Researcher: How does a nanobody grip a site where hydrophobic side chains lie among lysines and acidic residues, beside a strand offering backbone hydrogen bonds? The target is a DUF4019 domain-containing protein from Enterobacterales.

Target sequence: MKKISAVIMVSFILLGCNGDNVEIAKKQVSNFRDMYEHDEFNSIYKNSANKMKEKVSPDEFVTFISSAKKEMGKLNKTQLTHSNSISYVIGEPAVVLTYSSRFSKRNYKEVFSFVSESGEMKLSGYSYTPN

Starting nanobody: EVQLVESGGGLVQPGGSLTLSCAASGFTFSSSYMAWYRQAPGKKRELVAGISSGGSTNYMDSVKGRFTISRDNAKNSVYLQMNSLRAEDTAVYYCARSPISFRRLSVDGTSWGQGTLVTVSS

In silico complex, binder last:
């Protein structure tokens, strides 16, 4: 229902928003893209959020991403179409980024989810839907 | 509402066997990755076994060859057959819906049952 952040830090919530969490997450998408292109799926997993690693094994993750690449193919063009940055009074900041992407086999809408862990934006979700 | 109900736990001697069951409702079971986790006193919850919607399985190293995960999509159920039980297998066992589904991975999609206690003691 509520992750009531400490309202005492209302001004610090603005610092979080001003801290470019969306821009940091966009850099993490670029890193994801590079690892995706070079089949470095274990590296994507290693860089993912601890909350992901607690619930998804390396093999499950690699199977998921490699299957995604088998379906979608090579990325040709991508454009960010929506971003949502969430700052909590209690809990870690989160970012959701939506891309419209042209892959070699078909166009897809991609959604990336990130959570802040120790000041870094870490991958916590990914989905892809044919357009 | 997602519901996962575990059963089949109990007290068993070392070397014995148990079958755990998990009845699922409130989601599309046949397309979900299902798993068993366990948590021993004072330890973190750990993945024991998983089974994909297509039936592919994976196991933690210490249970390979002793435990078998299976599913019955007609009954919306997942099972864990535990053989050659050891004292170290003592834990509360939880059924879970995996964060992975068709074209989607999200840690917010994980659902847990209430757990069933397995005690292995002579």
């Amino acid at each position: 229902m509520k992750k009531i952040s400490a309202v005492i830090m209302v001004s610090f919530i603005l610092l979080g928003c001003n801290g470019d969490n969306v821009e940091i997450a966009k850099k993490q998408v670029s890193n994801f893209r590079d690892m995706y292109e070079h089949d470095e799926f274990n590296s994507i997993y290693k860089n993912s959020a601890n909350k992901m690693k607690e619930k998804v094994s390396p093999d499950e993750f690699v199977t998921f991403i490699s299957s995604a690449k088998k379906e979608m193919g090579k990325l040709n063009k991508t454009q960010l179409t929506h971003s949502n940055s969430i700052s909590y009074v209690i809990g870690e900041p989160a970012v959701v980024l939506t891309y419209s992407s042209r892959f070699s086999k078909r166009n897809y809408k991609e959604v990336f989810s990130f959570v802040s862990e120790s000041g870094e934006m870490k991958l916590s979700g990914y989905s892809y839907t044919p357009n | 509402e997602v519901q996962l109900v575990e059963s089949g736990g109990g007290l068993v001697q070392p070397g014995g066997s148990l079958t755990l069951s998990c009845a699922a409702s409130g989601f599309t079971f046949s397309s979900s990755y299902m798993a068993w986790y366990r948590q021993a006193p004072g330890k973190k919850r750990e993945l024991v076994a998983g089974i994909s919607s297509g039936g592919s399985t994976n196991y933690m190293d210490s249970v390979k060859g002793r435990f078998t995960i299976s599913r019955d999509n007609a009954k919306n159920s997942v099972y864990l057959q535990m053989n050659s039980l050891r004292a170290e297998d003592t834990a509360v066992y939880y059924c879970a819906r995996s964060p992975i589904s068709f074209r989607r991975l999200s840690v917010d999609g994980t659902s847990w049952g209430q757990g069933t206690l397995v005690t292995v003691s002579s």

Modeller: All structures and effects on binding here are computed, not measured. Numbering runs sequentially along each chain, without an antibody scheme.

The starting binder relies on CDR3. Its Pro99, Ile100 and Leu105 meet hydrophobic target residues, its Arg103 forms a salt bridge with target Glu71, and its backbone pairs with the target strand at Ser124, Tyr126 and Tyr128.

Researcher: What do R104K and L105Y do together in CDR3?

Modeller: They are expected to reduce affinity. In the parent, Arg104 rests against target Ser127, and Leu105 sits among target Met52, Phe61 and Phe64. The variant has no reliable pose. Tyrosine may be too bulky or polar here, but the mutations cannot be judged separately.

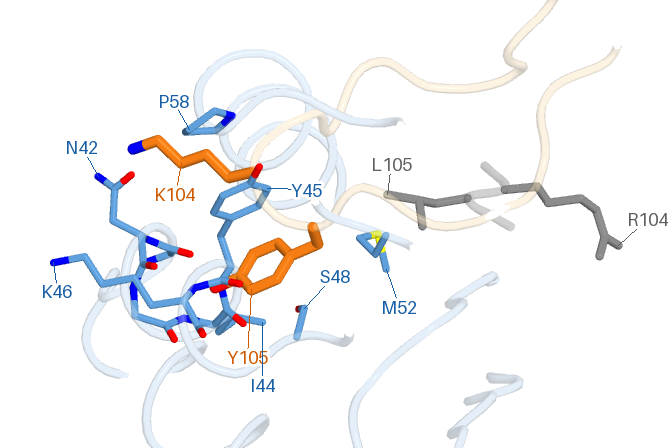
R104K and L105Y are overlaid on the parent's pose, with old side chains gray, new ones orange and target residues, including Phe41, Tyr45 and Met52, blue. Dashes in these pictures mark polar contacts in a single prediction; the discussion ignores those that don't recur across predictions.

Researcher: And L105V alone?

Modeller: Expected affinity falls sharply, and the binder cannot be placed with confidence. Valine is shorter and branches closer to the backbone, so it may fail to reach the hydrophobic cluster that leucine contacts.

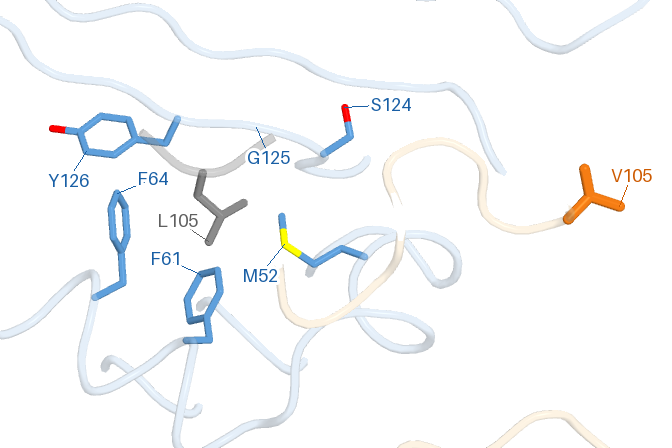
L105V is overlaid on the parent's pose near target Met52, Phe61 and Phe64.

Researcher: What about L105W?

Modeller: That is expected to reduce affinity. Its pose is too uncertain to assign contacts, though the large indole plausibly crowds the space leucine occupies.

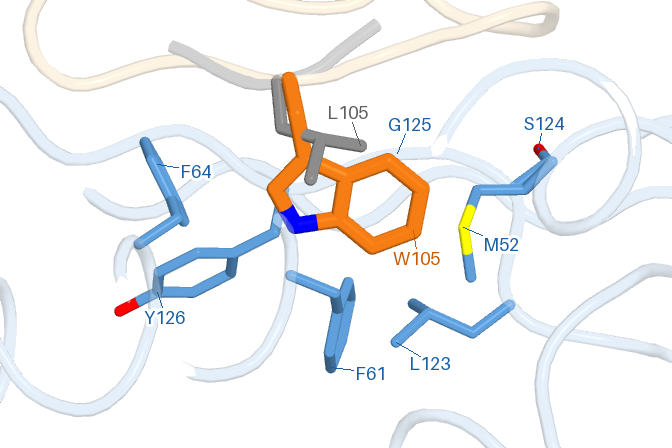
L105W is shown with target Met52, Phe61, Phe64 and Tyr126.

Researcher: How does N58Y in CDR2 fare with T110G in CDR3?

Modeller: The pair is expected to enhance affinity, and this variant becomes the parent. Asn58 has no stable contact, whereas Tyr58 lies against target Asp59, Glu60 and Thr63. Gly110 gives up threonine's contact with target Lys55, and binder Ser98 gains a hydrogen bond to target Glu60. The ring may usefully cover the helix, or glycine may let CDR3 settle differently; neither effect is isolated.

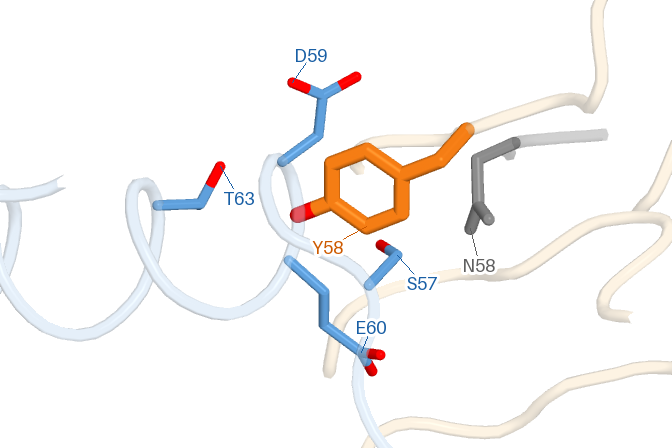
N58Y is shown with target Ser57, Asp59, Glu60 and Thr63.

Researcher: What does V107I do in CDR3?

Modeller: It is expected to enhance affinity greatly and is carried forward. Like valine, isoleucine contacts target Lys51, Met52 and Ser124, and its backbone hydrogen-bonds to target Lys55. The backbone bond to Ser124 disappears, so the contacts alone do not explain the gain. The extra carbon may fill the space more snugly.

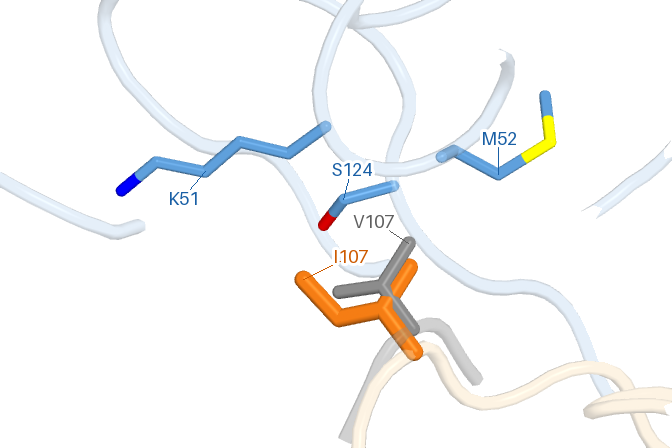
V107I is shown with target Lys51, Met52 and Ser124.

Researcher: And S56T in CDR2?

Modeller: Enhanced affinity is expected, so the parent takes on this mutation too. Serine only grazes target Thr63, while threonine settles against it, probably because it adds a methyl group while keeping the hydroxyl.

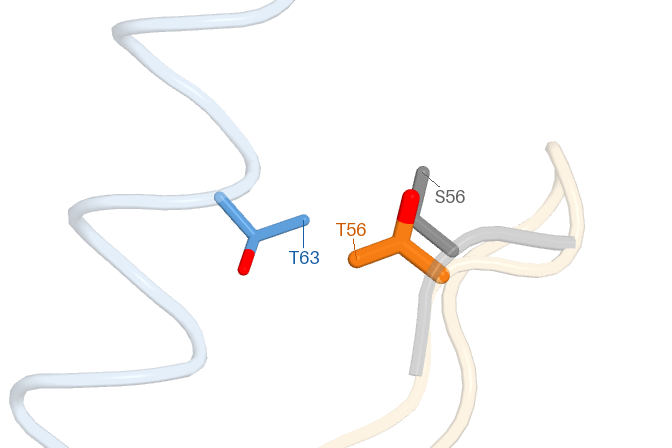
S56T is shown with target Thr63.

Researcher: What happens with Y58H and P99E?

Modeller: Together they are expected to reduce affinity substantially. His58 keeps tyrosine's contacts with target Asp59 and Glu60 but loses Thr63. Glu99, like proline, touches target Lys55 and Val56. The smaller ring, the new charge or a looser CDR3 backbone could each contribute.

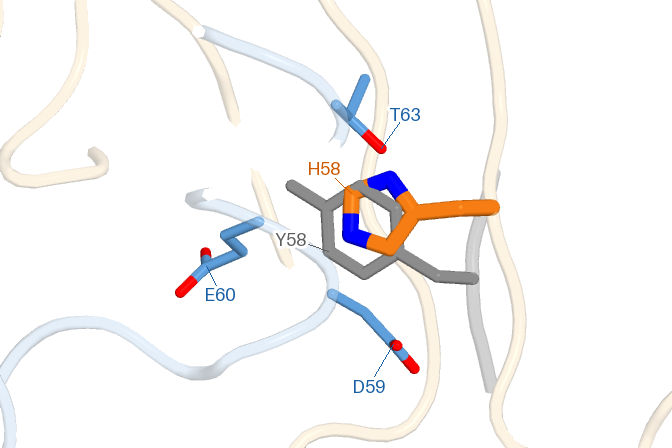
Y58H is shown with target Asp59, Glu60 and Thr63.

Researcher: How about P99W?

Modeller: A large reduction in affinity is expected. Trp99 retains target Lys55 but loses Val56. Binder Tyr37 and Leu47 pick up target Glu60, while binder Tyr33, Thr56 and Tyr58 lose target Phe64, Thr63 and Glu60, respectively. This suggests that the bulky ring shifts the binder.

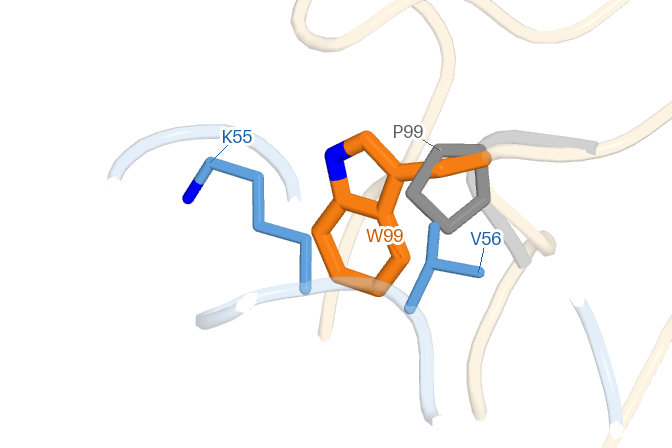
P99W is shown with target Lys55 and Val56.

Researcher: And P99T?

Modeller: It is also expected to reduce affinity greatly. Threonine keeps target Lys55 and loses Val56, although binder Ile107 gains a backbone bond to target Ser124. Since a small replacement suffers too, proline's shape and backbone restraint probably matter.

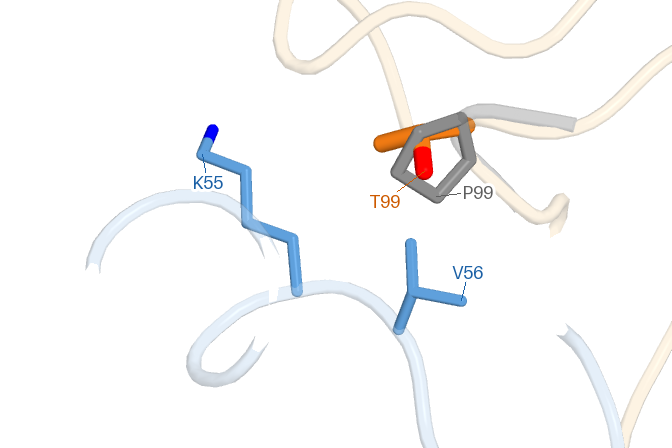
P99T is shown with target Lys55 and Val56.

Researcher: What about Y33H in CDR1 with I100W in CDR3?

Modeller: Expected affinity drops steeply. The parent's Tyr33 contacts target Thr63 and Phe64, and its Ile100 contacts target Val56, Glu60 and Phe64. No dependable pose emerges for the variant. Either mutation could disturb the fit around Phe64.

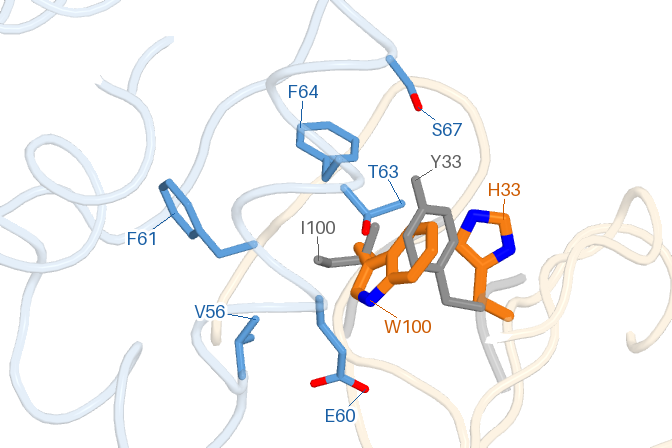
Y33H and I100W are shown with target Val56, Glu60, Thr63 and Phe64.

Researcher: What does Y33D do by itself?

Modeller: It is expected to reduce affinity severely. Asp33 makes no lasting contact, binder Thr56 loses target Thr63, and binder Tyr58 loses target Asp59 and Glu60. New backbone hydrogen bonds from binder Ile107 and Gly110 do not compensate. A short carboxylate seems a poor substitute for a ring beside phenylalanine on an acidic helix.

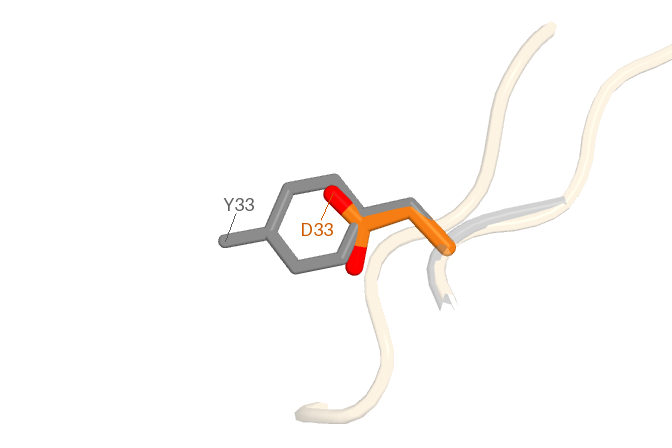
Y33D is shown with the parent overlaid on the new pose and no target residue near enough to draw.

Researcher: And S98K with L105M, both in CDR3?

Modeller: Much lower affinity is expected, with no trustworthy pose. Lysine could in principle pair with target Glu60, but may be too long for serine's place. Methionine stays hydrophobic but lacks leucine's branched shape. Either could be responsible.

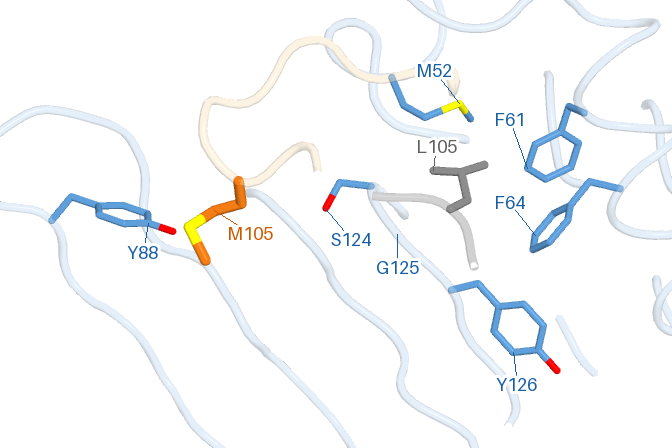
L105M is overlaid on the parent's pose near target Met52, Phe61 and Phe64.

Researcher: What if Y58N restores the original asparagine?

Modeller: That is expected to reduce affinity markedly. Asn58 only brushes target Asp59 and Glu60 and loses Thr63. Binder Tyr33 also loses target Phe64, binder Thr56 loses Thr63, and binder Ser98 loses its hydrogen bond. This isolates tyrosine's value in the current parent, where it seems to brace neighbouring contacts.

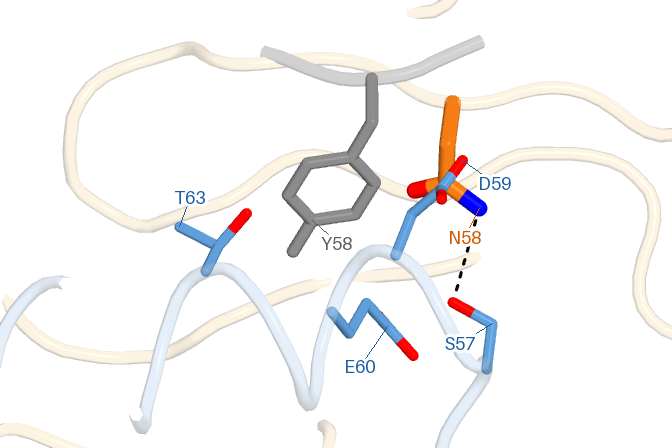
Y58N is shown with target Ser57, Asp59, Glu60 and Thr63.

Researcher: And Y58N together with F102L in CDR3?

Modeller: Again, a large loss of affinity is expected. Neither new residue holds a contact, though Phe102 only skims target Glu71 in the parent. The same neighbouring contacts vanish, while binder Tyr37 and Leu47 reach target Lys55 and Glu60, respectively. Y58N could account for the drop, leaving the effect of F102L unclear.

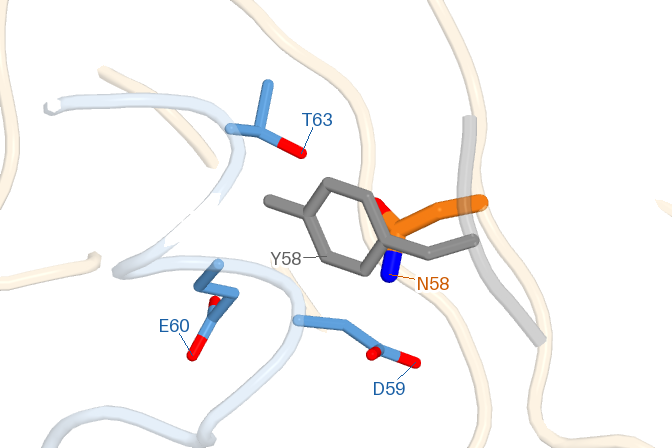
Y58N is shown with target Asp59, Glu60 and Thr63.

Researcher: How do I100R and S101I fare in CDR3?

Modeller: They are expected to reduce affinity greatly, and the pose is unresolved. Arginine puts a charge where Ile100 meets target Val56 and Phe64, which may cost more than nearby Glu60 repays. Ile101 adds bulk where serine just reaches Phe64. Their effects are not separated.

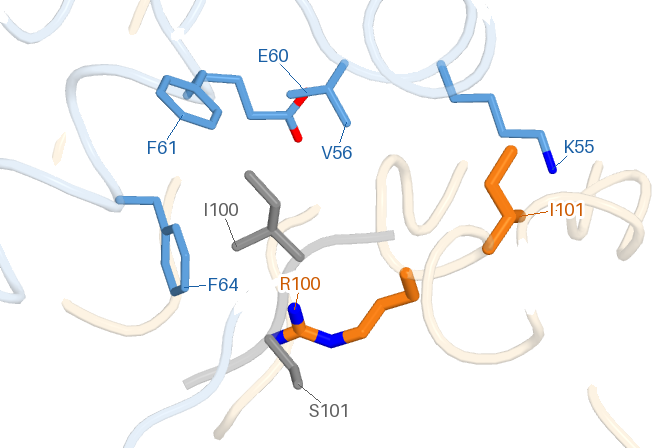
I100R and S101I are overlaid on the parent's pose near target Val56, Glu60 and Phe64.

Researcher: What about L105I?

Modeller: Reduced affinity is expected. Isoleucine keeps leucine's contacts and adds packing against target Val56 and Tyr126, while binder Tyr37, Leu47 and Ile107 also gain interactions. The contacts therefore do not explain the result; branching nearer the backbone may simply fit less well.

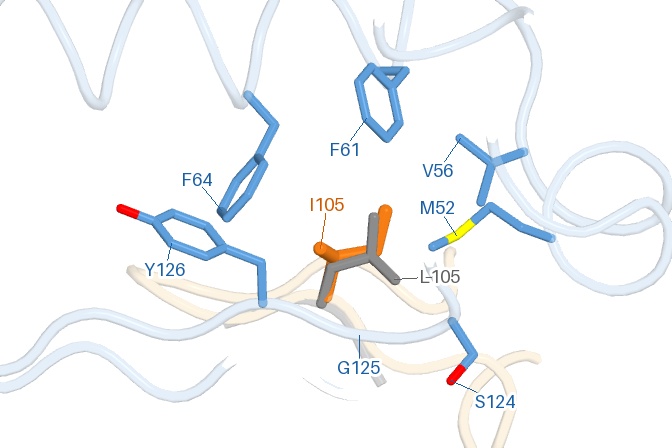
L105I is shown with target Met52, Val56, Phe61, Phe64 and Tyr126.

Researcher: Which design comes out best overall?

Modeller: The one carrying S56T, N58Y, V107I and T110G. Its interface is confidently modelled, and it is expected to have much higher affinity than the start.

Final sequence: EVQLVESGGGLVQPGGSLTLSCAASGFTFSSSYMAWYRQAPGKKRELVAGISSGGTTYYMDSVKGRFTISRDNAKNSVYLQMNSLRAEDTAVYYCARSPISFRRLSIDGGSWGQGTLVTVSS

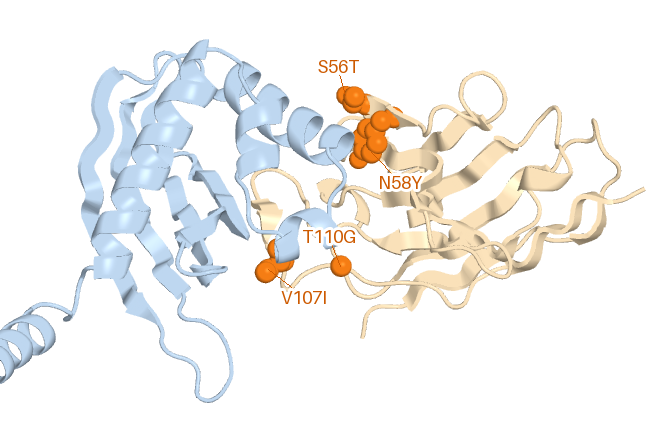
The whole final complex shows the target in pale blue and the binder in pale orange, with side chains that differ from the start as orange spheres.

Researcher: So what does this target want from a binder?

Modeller: The predictions favor closely fitted hydrophobic residues in CDR3: Leu105 among target Met52, Phe61 and Phe64, Ile107 against target Lys51 and Met52, and rigid Pro99 beside target Val56. The favored design also keeps Ile100, the Ser98 hydrogen bond, the Arg103 salt bridge and backbone pairing with the target strand, though none is tested alone. Along the target helix from Asp59 to Phe64, the predictions favor tyrosines at binder positions 33 and 58 and threonine at 56.

They disfavor reshaping Leu105, replacing Pro99, or trading those tyrosines for short polar side chains. Here, side-chain shape appears to matter more than simply adding contacts.